The starting design is an 83-residue minibinder that lays two helices against a mostly helical face of its target, a DUF86 domain-containing protein from Candidatus Kaiserbacteria.

Target: MSDELIQQKIALCEESLAALEKIFPQDFEALFPDPLTLPAIERYFQLVVDSAVDCNNLILETKEREKPETYFGTFTALGESGVISSDLAAQIAPSVGLRNALIHRYEGIDRKRMHSSIGKFIQLYRQYLRAISKLYL

Starting design: MSLEEKLEGLSKKERIKKLREIAKKLGEIAELKKKKPPGKVTEEDYKIYAELSIEAFENGDKNPEVLEKILEELEKFIKKLKK

The predicted pose of the binder on its target:
């Protein structure tokens, strides 16, 4: 039962990441011609993080761990429990900060830096999904 | 274990430790912002948080000295939010 829910969250995270990869332009300058591309990127970015956090909480529940108070803490707890490596947990947790920044849509973001950060985001979440899938699929 | 492997292991442990501290500070900021009344978190505060979050995320594979600088900026921002 809990594994089925975890598998559903893995699928949602994978689908969201794949959608993000598909729409994410390799060229920074391709972000500007289509006014819908950036909002779509922001939405899928949010879905990846939120589905991963949901997955983390479900996994921690099966290990009878106390639910962390923050989204950041769910990744840390997963690393402490050995579900993902401590290094991956430590590097990926700050992506919650990016998610929080994106949902406020403020105008000061350096778009070139954001493009670079989304590329790294995709790399780290692929590692996350590989690690989780190895254990639950 | 070679000297290089031993030194790399120690640097990795310190990097992970710094990143955990950074994640804790980012979470602390997120909670402080939630507890503030509407309108008390300024647009400048959101910008600083976003820039620090990007910096922390982009530098996750960097040496501990770089990460310590990020930690210092996060602590400074937390003090600002607490007044």
């Amino acid at each position: 039962m809990s594994d089925e829910l975890i598998q559903q969250k893995i699928a949602l995270c994978e689908e969201s990441l794949a959608a993000l990869e598909k729409i994410f332009p390799q060229d920074f300058e391709a972000l500007f011609p289509d006014p819908l591309t950036l909002p779509a990127i922001e939405r899928y970015f949010q879905l990846v993080v939120d589905s991963a956090v949901d997955c983390n909480n479900l996994i921690l529940e099966t290990k009878e761990r106390e639910k962390p108070e923050t989204y950041f803490g769910t990744f840390t707890a997963l690393g402490e429990s050995g579900v993902i490596s401590s290094d991956l947990a430590a590097q990926i947790a700050p992506s919650v900060g990016l998610r929080n920044a994106l949902i406020h849509r403020y105008e000061g973001i350096d778009r070139k830096r954001m493009h670079s950060s989304i590329g790294k985001f995709i790399q780290l979440y692929r590692q996350y999904l590989r690690a989780i899938s190895k254990l639950y699929l | 274990m070679s000297l290089e492997e031993k030194l790399e292991g120690l640097s990795k442990k310190e990097r992970i430790k710094k990143l955990r501290e950074i994640a804790k500070k980012l979470g602390e900021i997120a909670e402080l912002k939630k507890k503030k009344p509407p309108g008390k978190v300024t647009e400048e505060d959101y910008k600083i948080y976003a820039e620090l979050s990007i910096e922390a995320f982009e530098n996750g594979d960097k040496n501990p000295e770089v990460l310590e600088k990020i930690l210092e900026e996060l602590e400074k921002f937390i003090k600002k939010l607490k007044k």

All structures and outcomes here are computed predictions, unverified by experiment.

The binder's first helix runs from target Asp87, which pairs with binder Arg15, to target Phe72 and Pro94, which meet binder Leu26. On the second helix, Phe57 nestles among target Pro94, Leu98, Phe121 and Leu124. Nearby, binder Glu58 and Asp61 form salt bridges with target Arg113 and Lys120, respectively. Each design mutates the reference, meaning the best binder so far, initially this one.

With Gly27Glu, Lys33Tyr and Phe57Tyr, predicted association is strongly disfavored relative to the reference. No reliable pose emerges. Tyr57 may force a hydroxyl into the target's largely nonpolar pocket, while Glu27 adds bulk and charge beside target Phe72.

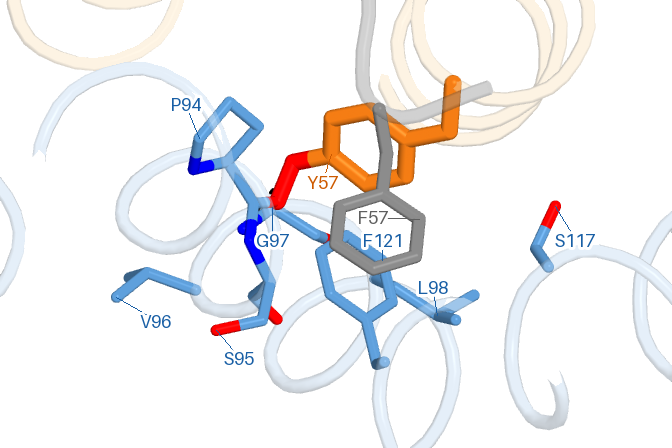
Phe57Tyr is shown near target Pro94, Leu98 and Phe121, with the old side chain gray, the new one orange and target residues blue. Throughout, dashed lines are the polar contacts of just the one model drawn; the text goes by what most predictions agree on, which may be fewer bonds.

Once Leu19Ile, Ala50Asn, Glu55Leu and Glu58Arg are adopted, the binder is predicted to bind far more loosely. Its placement becomes uncertain. Binder Glu58 pairs with target Arg113 in the reference, so an arginine there plausibly turns attraction into repulsion.

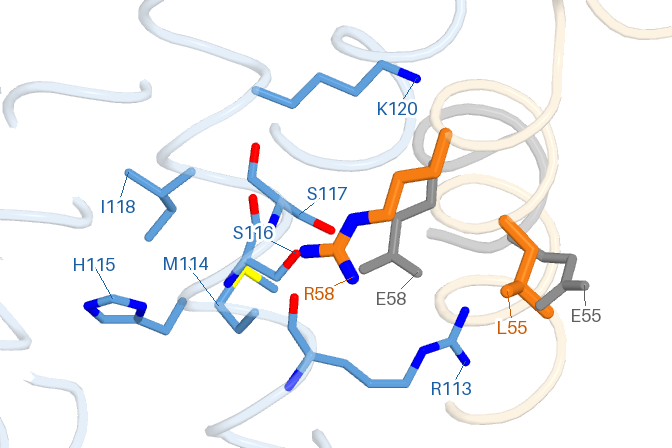
Glu58Arg and Glu55Leu are overlaid on the reference pose near target Arg113, Ser117 and Lys120.

The Ile16Val, Leu26Lys, Tyr46Arg and Gly60Ser variant probably binds much worse, according to the model. It finds no convincing position. Lys26 brings charge to where leucine covered target Phe72 and Pro94, and Ser60 may constrain a binder loop, but their effects cannot be separated.

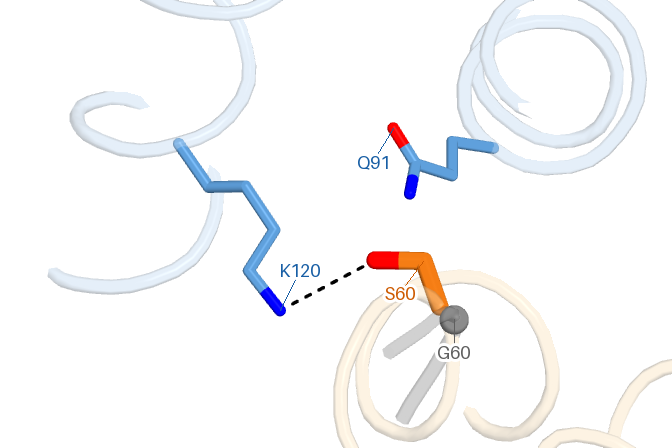
Gly60Ser is shown beside target Gln91 and Lys120.

For the binder carrying Leu19Ile, Arg20Trp, Glu55Leu and Phe57Met, computed association is heavily disfavored. The model cannot place it with confidence. Methionine is hydrophobic, but may fill the pocket by target Phe121 less well than a flat, rigid ring.

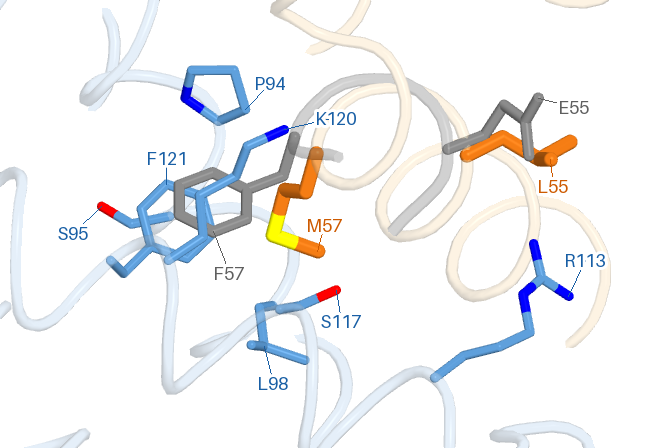
Phe57Met and Glu55Leu are shown with target Leu98, Arg113 and Phe121.

With Arg20Tyr, Leu26Met, Ala30Leu and Phe57Glu in place, binding is expected to be far looser. There is no dependable complex to inspect. Burying a carboxylate among target Pro94, Leu98 and Phe121 would be costly, which makes Glu57 the likeliest cause.

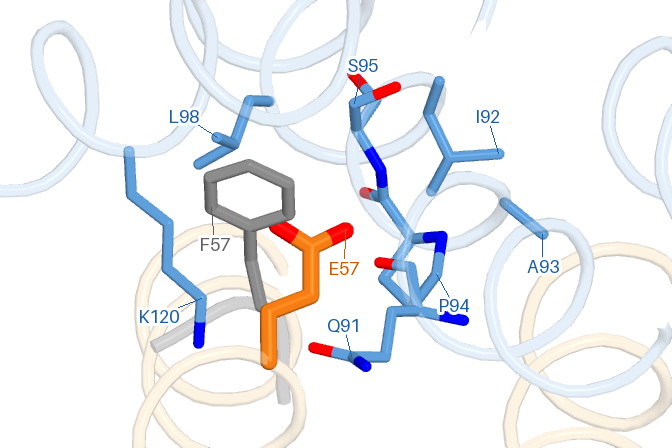
Phe57Glu is overlaid on the reference pose near target Pro94, Leu98 and Lys120.

The Glu8Lys, Lys18Ile and Ala23Asn variant is predicted to bind better. Binder Ala23 only grazed target Phe72 and Ala93, whereas Asn23 hydrogen-bonds to the backbone of target Ala90 and rests against Ala93 and Pro94. Binder Ala56 also gains contact with Pro94, although the binder loses contacts with target Gln91 and Met114.

Binder positions 8 and 18 stay clear of the target, so the short amide reaching the backbone is the natural explanation, though it is not tested alone. This design becomes the reference, with all three mutations.

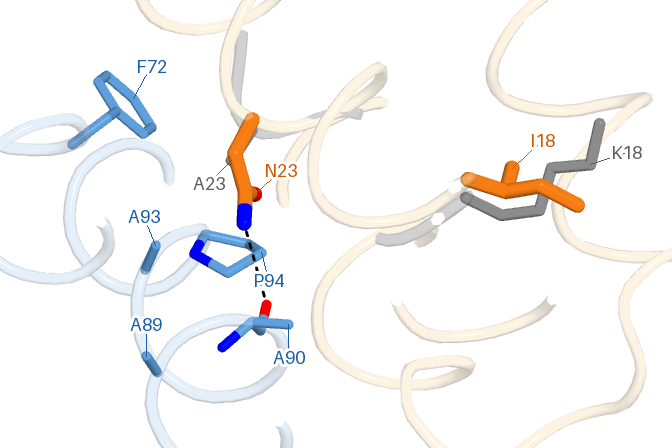
Ala23Asn and Lys18Ile are shown with target Ala90, Ala93 and Pro94.

With Ala30Lys, Ile54Phe, Ala56Glu and Glu58Gln, predicted association is strongly disfavored relative to the new reference. The pose is unresolved. Gln58 cannot keep the salt bridge to target Arg113, Glu56 puts charge by target Pro94, and Phe54 may crowd target Leu98.

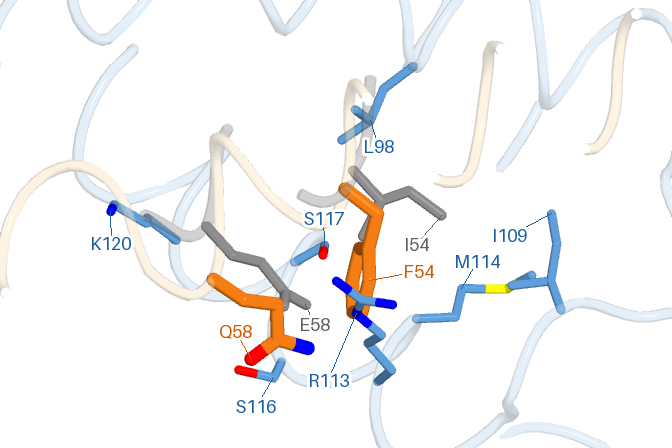
Ile54Phe and Glu58Gln are overlaid on the reference pose near target Leu98 and Arg113.

Once Asn23Ser, Ala30Leu, Lys47Tyr and Phe57Arg are introduced, the binder is expected to hold far more loosely. No trustworthy arrangement appears. Ser23 may be too short to reach the backbone of target Ala90, and Arg57 brings positive charge to a greasy pocket bordered by target Lys120.

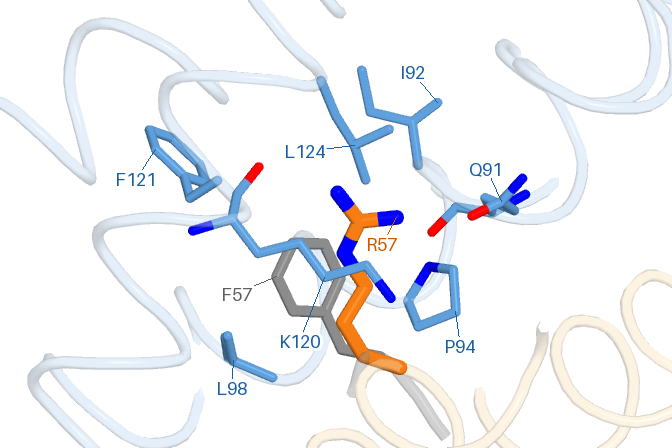
Phe57Arg is overlaid on the reference pose near target Leu98, Lys120 and Phe121.

The Lys12Leu, Arg15Val, Leu26Glu and Glu58Tyr variant probably binds worse, by the model's estimate. Val15 gives up the salt bridge to target Asp87. Tyr58 still leans on target Arg113 but cannot pair with its charge, and Glu26 leaves target Phe72 and Pro94. The binder shifts, and its Leu19 takes over those two nonpolar partners, apparently without making up the losses.

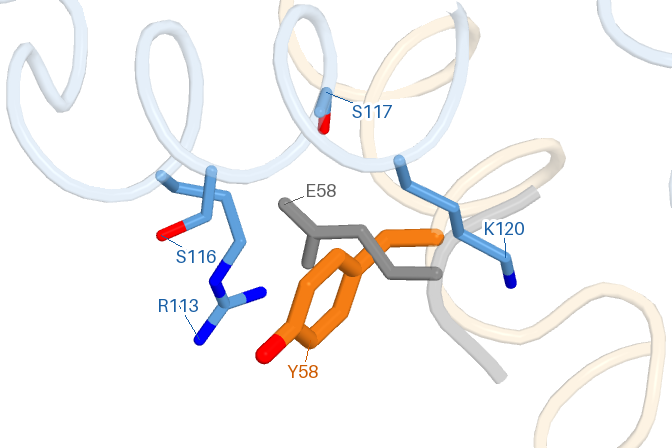
Glu58Tyr is shown with target Arg113, Ser116 and Lys120.

For the binder carrying Leu19Met, Leu26Val and Tyr46Trp, modelled association is heavily disfavored. Met19 adds a contact with target Pro94, but the shorter Val26 loses that residue, as does binder Ala56. Trp46 moves from target His104 to Tyr106. These modest changes do not fully explain so large a drop.

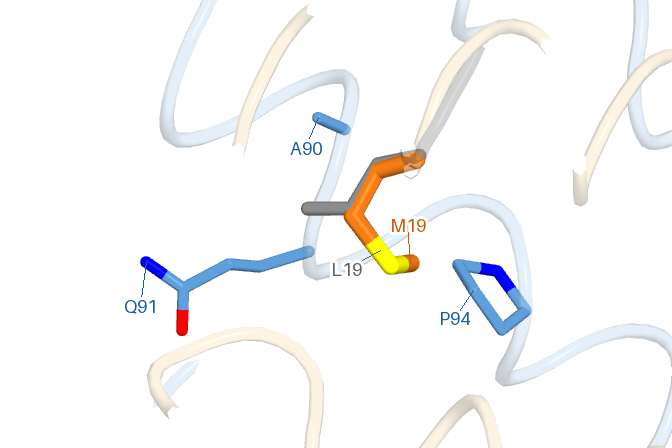
Leu19Met is shown with target Ala90, Gln91 and Pro94.

With Leu26Ile, Glu43Lys and Phe57Trp adopted, predicted binding is far looser. Trp57 keeps the pocket contacts, reaches target Ile92 and hydrogen-bonds to the backbone of target Ser117. Yet Ile26 loses target Pro94, and the first helix gives up contacts with target Thr70, Ser86 and Ala93. The larger ring or the altered branching at position 26 may disturb how that helix sits.

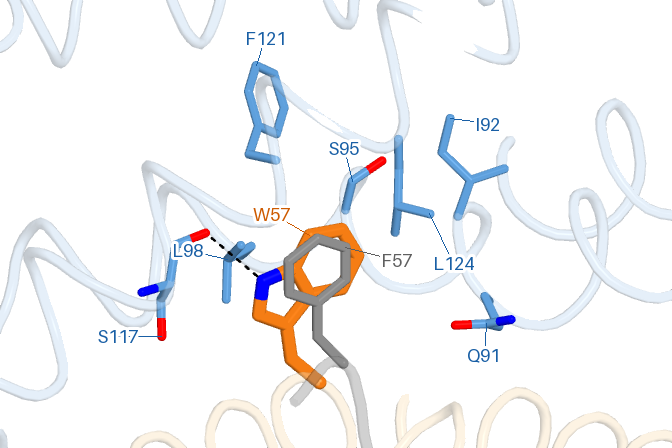
Phe57Trp is shown with target Ile92, Ser117 and Phe121.

The Ile16Val, Asn23Val, Tyr49Leu and Ser53Ala variant is expected to bind much worse. The model settles on no clear pose. Val23 and Leu49 lack the polar groups that hydrogen-bonded to target Ala90 and Asn100, respectively, which may contribute.

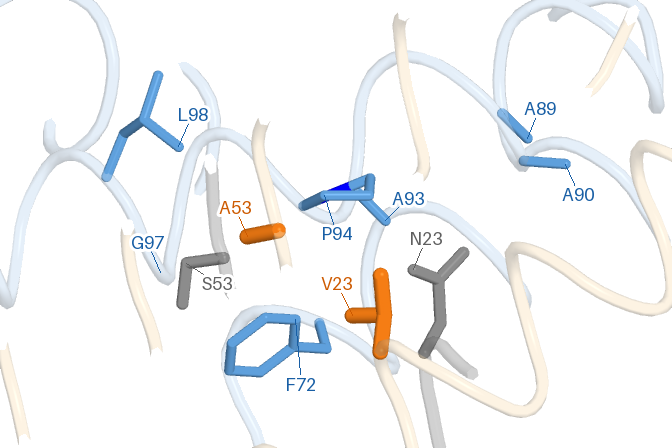
Asn23Val and Ser53Ala are overlaid on the reference pose near target Ala90, Pro94 and Gly97.

With Leu26Arg, Gly27Ile and Glu55Trp, computed association is strongly disfavored. The binder's position is again uncertain. Arg26 and Ile27 may be hard to accommodate beside target Phe72, and Trp55 removes an acid that pairs with target Arg113 in this reference.

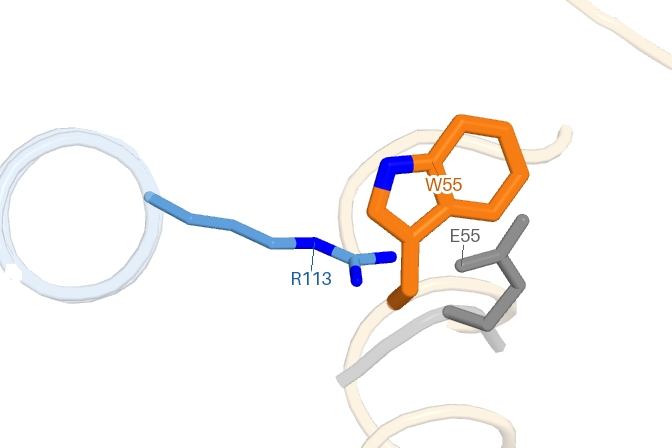
Glu55Trp is overlaid on the reference pose beside target Arg113.

Once Lys12Arg, Arg15Val, Ala50Leu and Glu58Val are made, the binder is predicted to bind far more loosely. Arg12 takes over the salt bridge to target Asp87 that Val15 drops, and Leu50 extends from target Ala101 to Asn100 and Tyr106. However, Val58 retains only the backbone hydrogen bond to target Lys120, and binder Glu31 comes close to the like-charged target Glu69. Poorer charge pairing may outweigh the added packing.

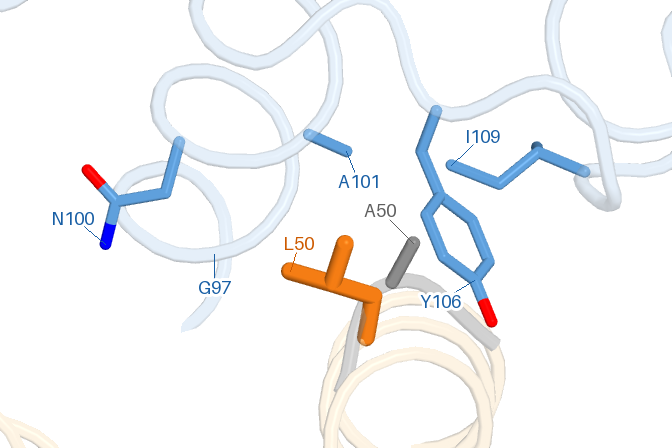
Ala50Leu is shown with target Asn100, Ala101 and Tyr106.

The Asn23Glu, Gly27Leu and Tyr46Ser variant probably binds much worse, as modelled. Glu23 cannot donate asparagine's hydrogen bond to the backbone of target Ala90 and lies against target Phe72 instead, while Ser46 loses target His104. The pose shifts, drawing binder Ile16 away from target Ser86 and Asp87. A new salt bridge from binder Arg20 to target Glu80 does not appear to compensate.

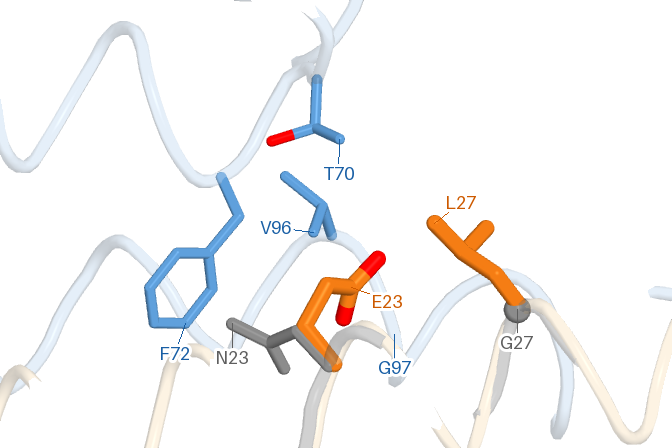
Asn23Glu and Gly27Leu are shown near target Thr70 and Phe72, with the earlier binder overlaid on the new pose.

For the binder carrying Arg15Val, Lys47Tyr and Ala56Ser, predicted association is heavily disfavored. No credible pose is found. Val15 again forfeits the pairing with target Asp87, Ser56 sets a hydroxyl beside target Pro94, and Tyr47 adds a ring near target Tyr106.

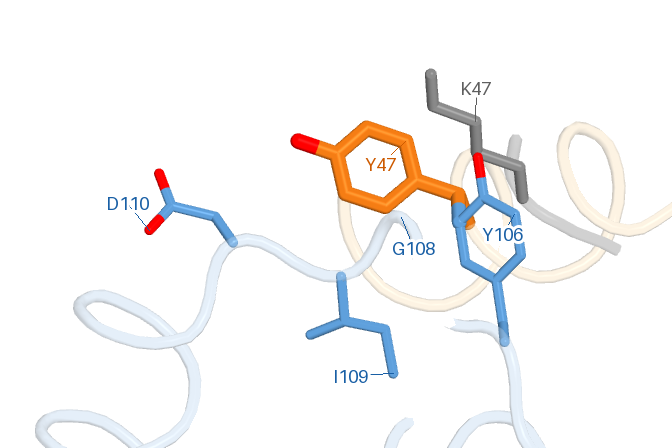
Lys47Tyr is shown with target Tyr106, Gly108 and Ile109.

With Arg20Glu, Lys33Ile, Tyr46Arg and Ile54Leu adopted, the binder is predicted to bind more tightly. Leu54 keeps target Leu98 and Arg113 but releases Ile109, and binder Ser53 now meets Leu98 too. Glu20 loses the hydrogen bond to target Ser86, Arg46 leaves target His104, and Ile33 stays off the interface.

The contacts do not clearly explain the gain. Leucine may seat the second helix better, and it favors helices more than isoleucine does. All four mutations carry forward into the new reference.

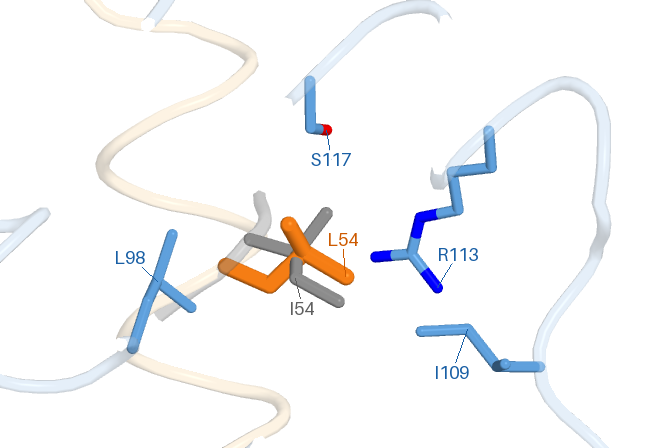
Ile54Leu is shown with target Leu98, Ile109 and Arg113.

The Arg15Tyr, Leu19Phe and Phe57Met variant is expected to bind much worse. It cannot be placed reliably. It removes both the charge facing target Asp87 and the ring in the hydrophobic pocket, while Phe19 may crowd target Ala90.

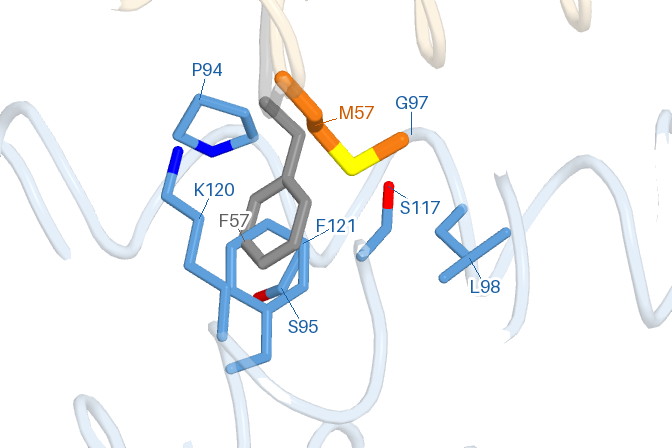
Phe57Met is shown with target Pro94, Leu98 and Phe121.

The best design overall combines Glu8Lys, Lys18Ile, Arg20Glu, Ala23Asn, Lys33Ile, Tyr46Arg and Ile54Leu. It has a confidently modelled interface and is predicted to bind far better than the start.

Final design: MSLEEKLKGLSKKERIKILEEINKKLGEIAELIKKKPPGKVTEEDRKIYAELSLEAFENGDKNPEVLEKILEELEKFIKKLKK

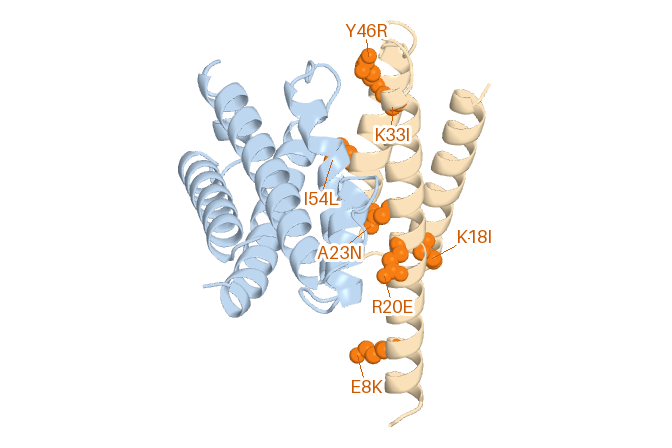
The final complex is shown with the target pale blue, the binder pale orange and side chains that differ from the start as orange spheres.

Because every design changes several residues, the preferences at individual positions are inferences. The predictions favor phenylalanine at binder position 57, among target Pro94, Leu98, Phe121 and Leu124, and leucine at 26, across target Phe72 and Pro94. Every design replacing either fares worse, even with similar side chains. Around these anchors, the favored binder has leucines at 19 and 54, small residues at 53 and 56, and asparagine at 23 to bond with the backbone of target Ala90.

The predictions also favor complementary charges at the edges: binder Arg15 against target Asp87, binder Glu51 and Glu58 against target Arg113, and binder Asp61 against target Lys120. The starting contacts at binder positions 20 and 46 appear dispensable. The changes to avoid are those that put charge into the nonpolar center, remove the charges at 15 or 58, or add bulk at the expense of existing contacts.